User: The target is a PilZ domain-containing protein from Paremcibacter congregatus: MEAMSKKSITTLDRNARKSIRQSVLLGAVIEAGDYEFNCKAYNLSLGGVRLKLNLPLALNSMVKTSVKGSDFLQAQVVWVDKGFIGLSFAHSPEEVAKCLGELGARLPKS

The starting design is a 68-residue minibinder: SLADEMWDRFQEEAGKRFKEMMKEAERELKENGGSSEEAKRRAYREMIKEAAKYYKEFEKKLEELLKQ

Predicted structure:
């Protein structure tokens, strides 16, 4: 029990910390209209991103976003809820991965 | 961190401000006999402009506080 439990616990702890670190805030910028806003990014994938920013953007409107200093990507606002904005990238997963560089190589397609 | 906590609290106040701006714009449009799509788009653009100004002012204040 203890030997198996310790090995299993160590593996789970590493995976759990990896999962927690993926949910850590990333620096991001959203461009809406002619204005840029600094914010934080969550749940980044090759298909989209969640931004923490209280800005009641119009649903289905087009914006641009940069995550962790990347070039700007085109995106559509798919939801806005209580200080969060959900974006869907208007590029193929391959284009998004290329734009995000090393960060993009580690992202799920979701 | 302290900066993240201050940012989060500011975000809540900012959200209330922007909601009030849009409510006021909607009320003014109704008082003038209804609303048009052009007027709604103008109010939206004004809200975005004011939000950018508001966040930049806050970022400047936060930077000054963190220098202490």
């Amino acid at each position: 029990m203890e030997a198996m439990s310790k090995k299993s616990i160590t593996t789970l702890d590493r995976n759990a910390r990896k999962s927690i670190r993926q949910s850590v805030l990333l620096g991001a910028v959203i461009e809406a209209g002619d204005y840029e806003f600094n914010c934080k990014a969550y749940n980044l994938s090759l298909g989209g991103v969640r931004l923490k920013l209280n800005l009641p953007l119009a649903l289905n409107s087009m914006v641009k976003t940069s995550v962790k200093g990347s070039d700007f990507l085109q995106a559509q606002v798919v939801w806005v809820d209580k200080g969060f904005i959900g974006l869907s990238f208007a590029h193929s997963p391959e284009e998004v991965a290329k734009c995000l560089g090393e960060l993009g190589a580690r992202l799920p397609k979701s | 961190s302290l900066a993240d906590e201050m940012w989060d609290r500011f975000q809540e106040e900012a959200g209330k401000r922007f909601k009030e701006m849009m409510k006021e714009a909607e009320r003014e449009l109704k008082e003038n006999g209804g609303s048009s799509e052009e007027a709604k788009r103008r109010a939206y653009r004004e809200m975005i402009k004011e939000a950018a100004k508001y966040y930049k002012e806050f970022e400047k204040k936060l930077e000054e506080l963190l220098k202490q």

How does it sit?

Advisor: Two helices meet the target. On the first, Asp8 forms a salt bridge with target Lys52, Gln11 hydrogen-bonds to target Asn54, and Phe18 leans on target Asn54 and Pro56. On the second, Ile48, Ala51, Ala52 and Tyr55 cover a strand surface around target Phe37, while Tyr44 reaches the target loop at Leu57 and Ala58. All structures and outcomes here are computed, and none has been confirmed by experiment.

User: Does F18K/M47I favour binding or disfavour it?

Advisor: Neither, by prediction. Binder Lys18 keeps the contacts with target Asn54 and Pro56 and adds Leu55, its long carbon chain perhaps standing in for the ring. Binder Ile47 rests on target Pro56, which methionine only grazed. The pose moves, and binder Tyr44 loses its hydrogen bond to the target's Ala58 backbone. The starting sequence remains the working design.

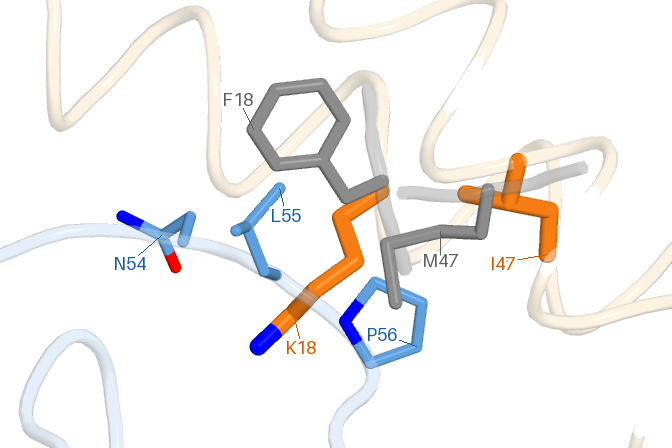
F18K/M47I beside target Asn54, Leu55 and Pro56, with old side chains gray, new ones orange and target residues blue. The close-ups each come from a single predicted structure, whose polar contacts are dashed; the description keeps to bonds found in a majority of the models.

User: Does Y44R give better affinity than the working design has?

Advisor: No, predicted affinity is poorer. Binder Tyr44 lay against target Leu57 and Ala58. In a shifted pose, arginine touches Pro56 and Ala58 and hydrogen-bonds to the Pro56 backbone, but leaves Leu57. A flexible, charged side chain probably covers this nonpolar loop less well.

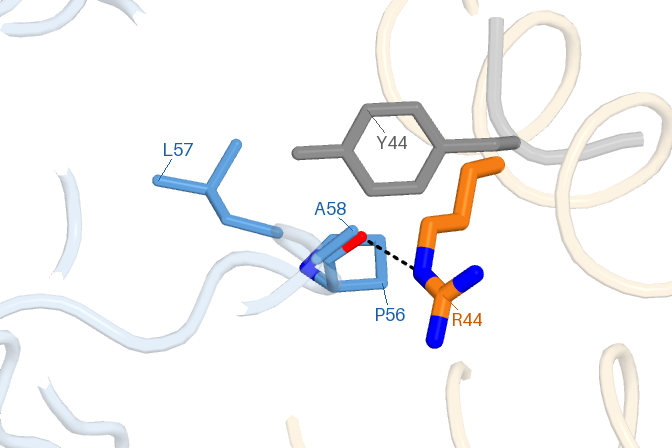
Y44R with target Pro56, Leu57 and Ala58.

User: Which binds more tightly, the A52L mutant or the working design?

Advisor: The working design, by a wide predicted margin. Binder Leu52 meets target Tyr35 and Phe37 just as alanine did, though the pose changes. Its branched shape may fit awkwardly against those rings, but the contacts alone don't explain the drop.

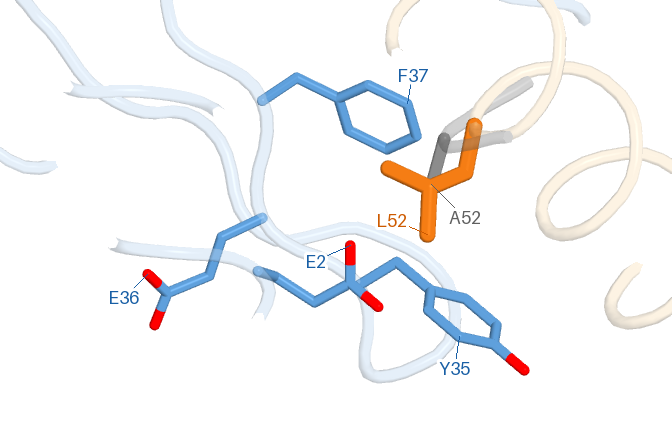
A52L near target Tyr35, Glu36 and Phe37.

User: Is the A52F mutant a poorer binder?

Advisor: No, it is modelled as equivalent. Binder Phe52 keeps target Tyr35 and Phe37 and also reaches Glu36 as the pose adjusts. So size alone cannot be leucine's problem; a flat ring may suit these aromatic neighbours better. The working design keeps alanine.

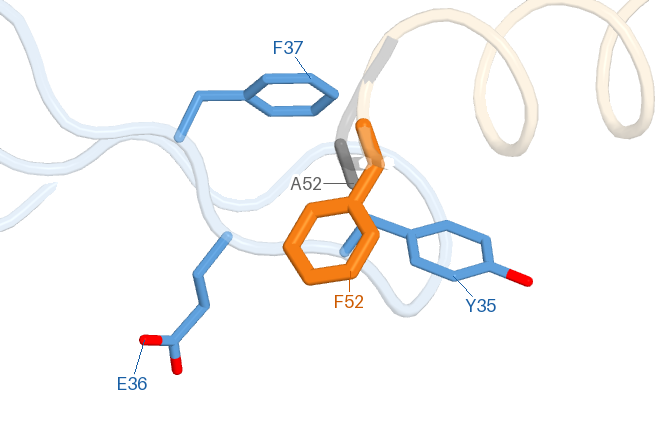
A52F against target Tyr35, Glu36 and Phe37.

User: Is D4E/I48F worse at binding?

Advisor: Yes, it is predicted to be worse. Binder Phe48 retains target Ala32 and Tyr35 but trades Phe37 for Leu55 and Leu57, while binder Tyr44 loses Leu57 and its bond to Ala58. Binder Glu4 settles against target Lys40, which aspartate only brushed. The larger ring may displace Tyr44, although the two replacements are not separated here.

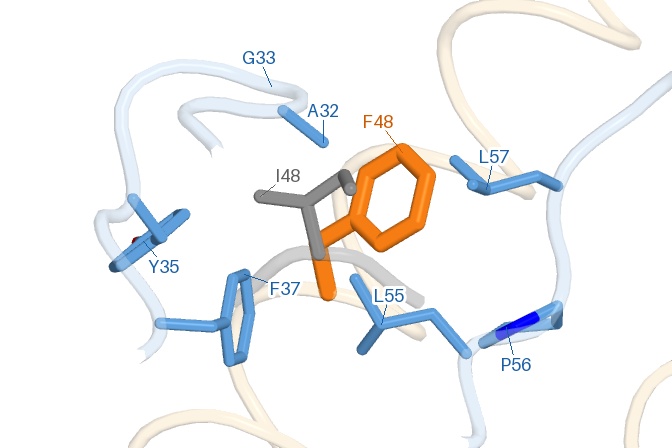
I48F among target Ala32, Tyr35, Phe37, Leu55 and Leu57.

User: Does Y44F favour binding or disfavour it?

Advisor: The prediction disfavours it. Without the hydroxyl, binder residue 44 still touches target Leu57 but loses Ala58, including the backbone hydrogen bond. The pose shifts, and binder Phe18 leaves target Asn54. That bond also disappeared in F18K/M47I without a net cost, so tyrosine's broader coverage of the loop may matter more.

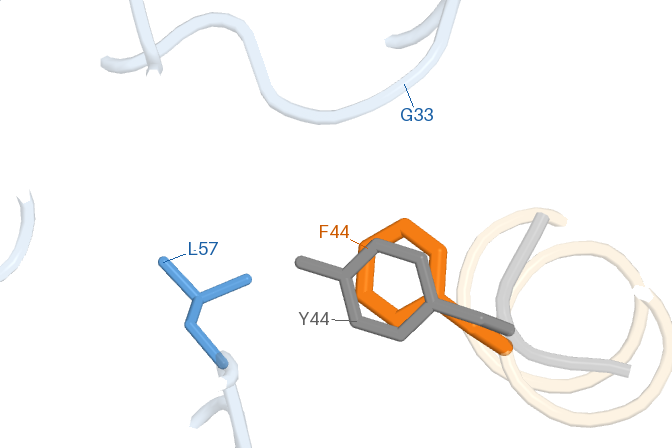
Y44F near target Gly33 and Leu57.

User: Does A51E improve affinity?

Advisor: No, the expected affinity is far poorer. Binder Ala51 sat against target Phe37, and with glutamate the model finds no reliable way to place the binder. A likely reason is the cost of burying a negative charge beside a hydrophobic ring.

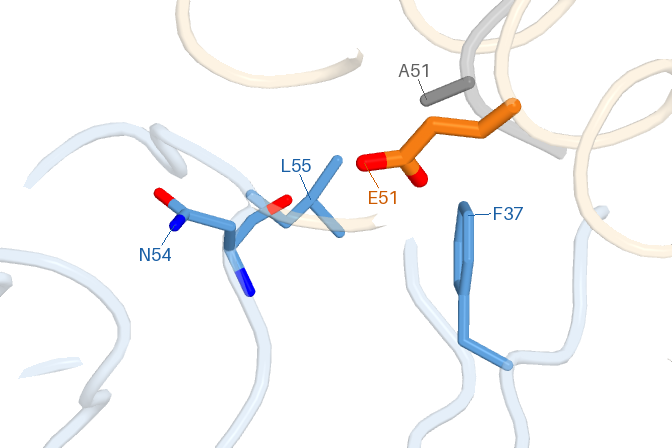
A51E laid onto the earlier pose, near target Phe37, Asn54 and Leu55.

User: Which binds more tightly, A51I/A52Y or the working design?

Advisor: Neither; they look equivalent in the predictions. As the pose moves, binder Ile51 contacts target Pro56 instead of Phe37, and binder Tyr52 stays on target Tyr35 and Phe37. Binder Tyr44 gives up target Leu57 and switches its hydrogen bond from Ala58 to Pro56. A larger nonpolar residue at 51 seems tolerable, at least in this pairing. Neither replacement is kept.

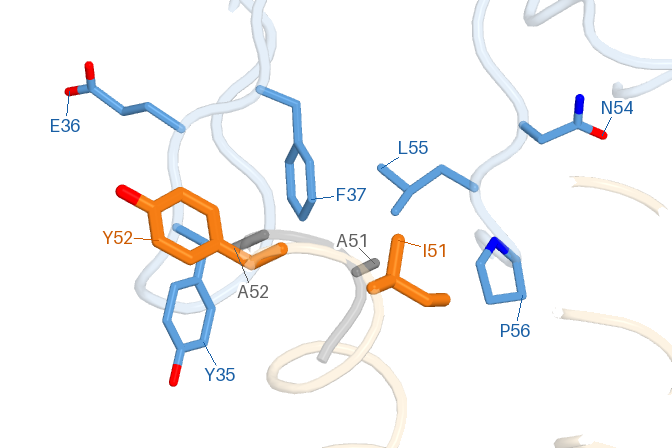
A51I/A52Y beside target Tyr35, Phe37 and Pro56.

User: Is the K56G mutant a poorer binder?

Advisor: No, it is computed to be about equal. Neither lysine nor glycine at binder position 56 has a lasting contact with the target, which may be why the swap matters little. In the adjusted pose, binder Gln11 lies closer against target Asn54 and binder Phe18 leaves it. Lysine stays.

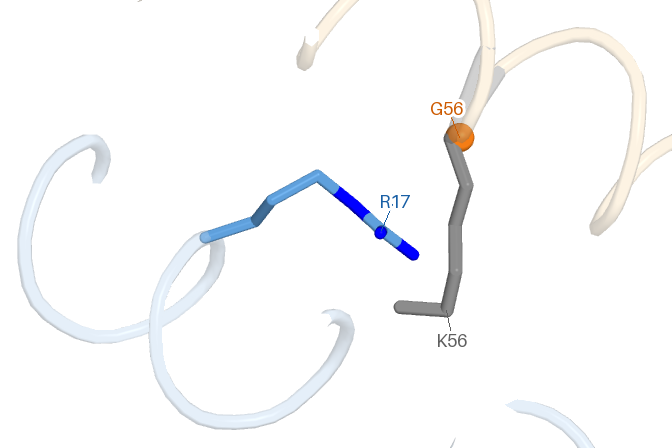
K56G with target Arg17.

User: Is D4E/K56R worse at binding?

Advisor: No, it is predicted to be better, and it becomes the working design. Both replacements preserve charge, and neither new side chain holds a steady contact with the target. The pose shifts, and binder Asp8 and Tyr44 lose their polar links to target Lys52 and Ala58. The contacts don't account for the gain, and neither replacement can be credited alone.

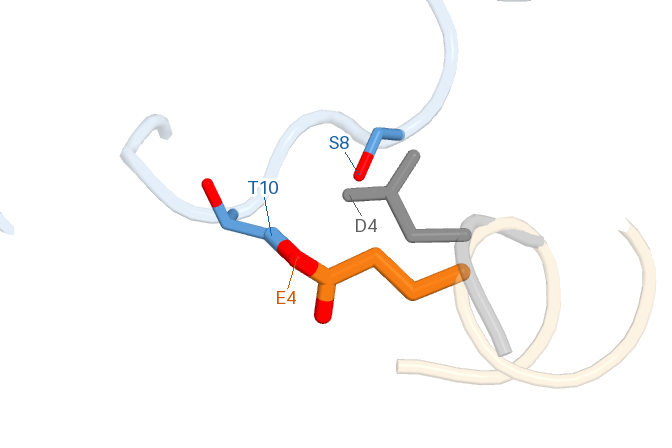
D4E with target Ser8 and Thr10.

User: On that new background, does E4S/K49I favour binding or disfavour it?

Advisor: It disfavours it in the model. Binder Ile49 lies against target Tyr35 as lysine did, and binder Ser4 skims target Lys40, where glutamate had no stable partner. The pose changes, but these contacts offer no clear cause. Both replacements are dropped.

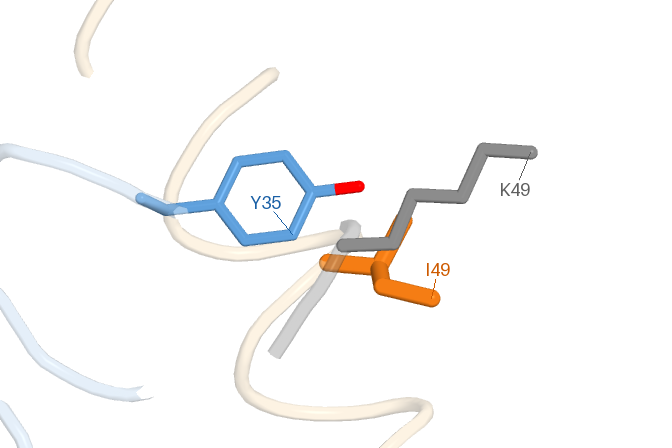
K49I beside target Tyr35.

User: Does A52T/R56N give better affinity?

Advisor: No, modelled affinity is poorer. Binder Thr52 keeps target Tyr35 and Phe37, and binder Asn56 just brushes target Arg21. The shifted pose gains salt bridges to target Lys40 and Lys52, but binder Gln11 loses a hydrogen bond to target Asn54, binder Phe18 leaves that residue, and binder Met22 leaves target Pro56. A looser hold on the loop could be responsible, and either replacement might cause it.

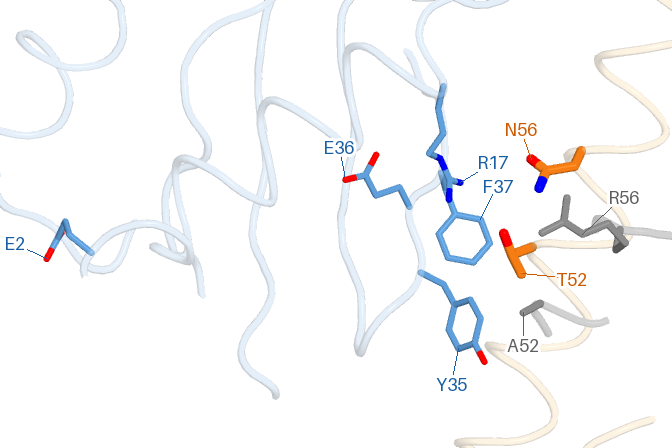
A52T/R56N near target Arg17, Tyr35, Glu36 and Phe37.

User: Which binds more tightly, the F18Y mutant or the working design?

Advisor: The mutant is predicted to, and it becomes the working design. Binder Tyr18 keeps phenylalanine's contacts with target Asn54, Leu55 and Pro56 and adds a hydrogen bond to the Asn54 backbone. Loops often leave backbone groups available, so a hydroxyl that reaches one while the ring stays in place is a plausible benefit. Binder Asp8 also regains its salt bridge with target Lys52, and binder Trp7 settles against that lysine, although binder Met22 and Ala51 leave target Pro56.

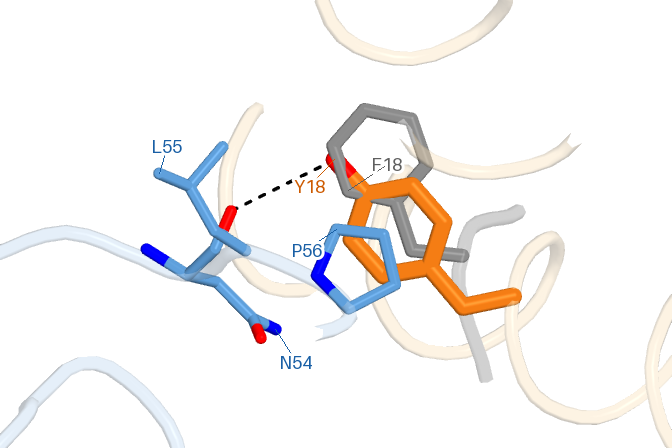
F18Y against target Asn54, Leu55 and Pro56.

User: Is Q11G/Y18W a poorer binder than that?

Advisor: Yes, much poorer by prediction. Binder Trp18 reproduces tyrosine's contacts, including the hydrogen bond. Binder Gly11 keeps only its own backbone's bond to target Asn54, losing glutamine's bond to the Asn54 backbone and its packing against Leu53 and Asn54. Binder Trp7 also comes away from target Lys52 and Leu53. That points toward glycine, which can also destabilise a helix, but tryptophan is not cleared.

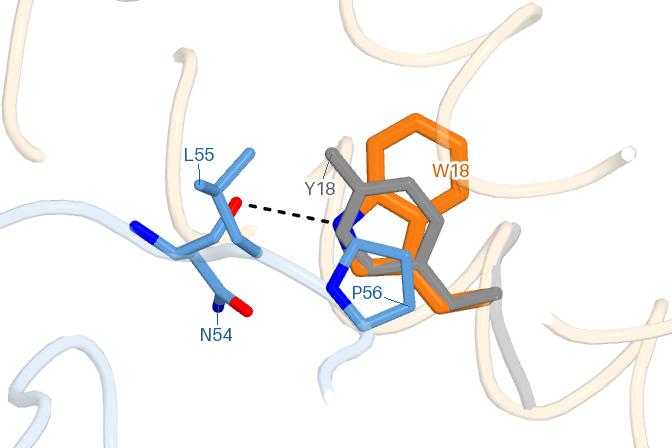
Y18W against target Asn54, Leu55 and Pro56.

User: Is E12D/Y55F worse at binding?

Advisor: Yes, it is expected to be far worse. Binder Phe55 still meets target Phe37 and Leu53 but loses Leu55 and the hydrogen bond to the Asn54 backbone. The pose shifts, and binder Tyr18 loses Asn54 too. Binder Asp12 only grazes target Asn54, where glutamate had no steady contact. The missing hydroxyl is the likelier cause, though aspartate, a poorer helix former, may contribute.

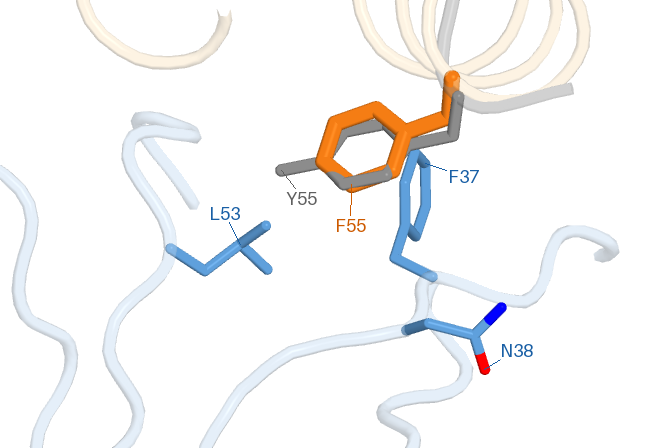
Y55F near target Phe37, Asn38 and Leu53.

User: Does W7E/Y44E favour binding or disfavour it?

Advisor: The prediction strongly disfavours it. Binder Trp7 covered target Lys52 and Leu53, whereas Glu7 finds no lasting partner, even with that lysine nearby. Binder Tyr44 spanned target Pro56, Leu57 and Ala58, whereas Glu44 scarcely reaches Ala58. Losing aromatic cover at both sites probably explains the fall, though their shares are unknown.

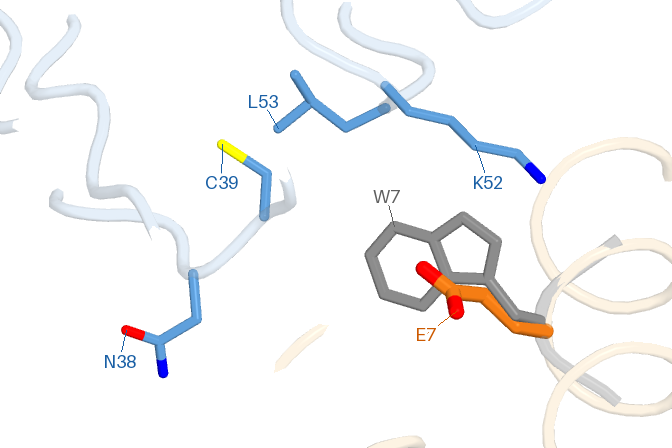
W7E near target Asn38, Cys39, Lys52 and Leu53.

User: Which design comes out best, and what does this target want?

Advisor: The best carries D4E/F18Y/K56R, with a confidently modelled interface and better predicted binding than the start: SLAEEMWDRFQEEAGKRYKEMMKEAERELKENGGSSEEAKRRAYREMIKEAAKYYREFEKKLEELLKQ

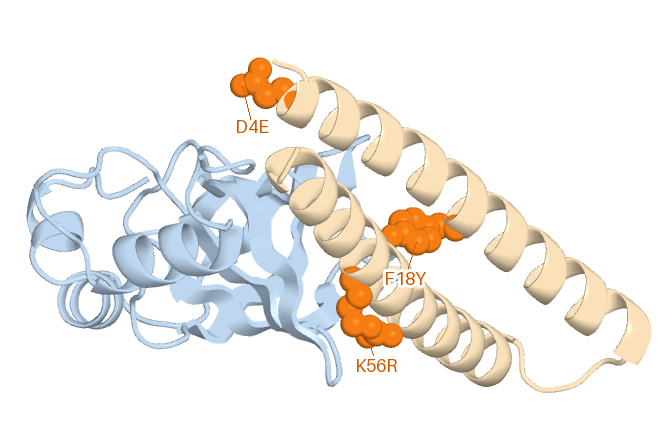
The final complex, with the target pale blue, the binder pale orange and the changed side chains as orange spheres.

The predictions favour a binder that combines nonpolar cover with hydrogen bonds to the target's loop backbone. Binder Gln11, Tyr18 and Tyr55 all bond to the backbone of target Asn54. The hydroxyl at 18 has the clearest support, since it was added alone; the evidence for 11 and 55 comes from double mutants. Binder Tyr44 covers target Pro56 to Ala58 and does better than arginine or phenylalanine, while binder Trp7 and Asp8 meet target Lys52 with a ring and an opposite charge.

Against target Tyr35 and Phe37, the predictions favour keeping binder Ile48, a nonpolar residue at 51, and alanine or an aromatic ring at 52. Binder Glu4 and Arg56 help as a pair for reasons that remain unclear. They argue against glutamate at binder position 51, leucine at 52, and mutants that strip away the aromatic cover or the bonds to target Asn54.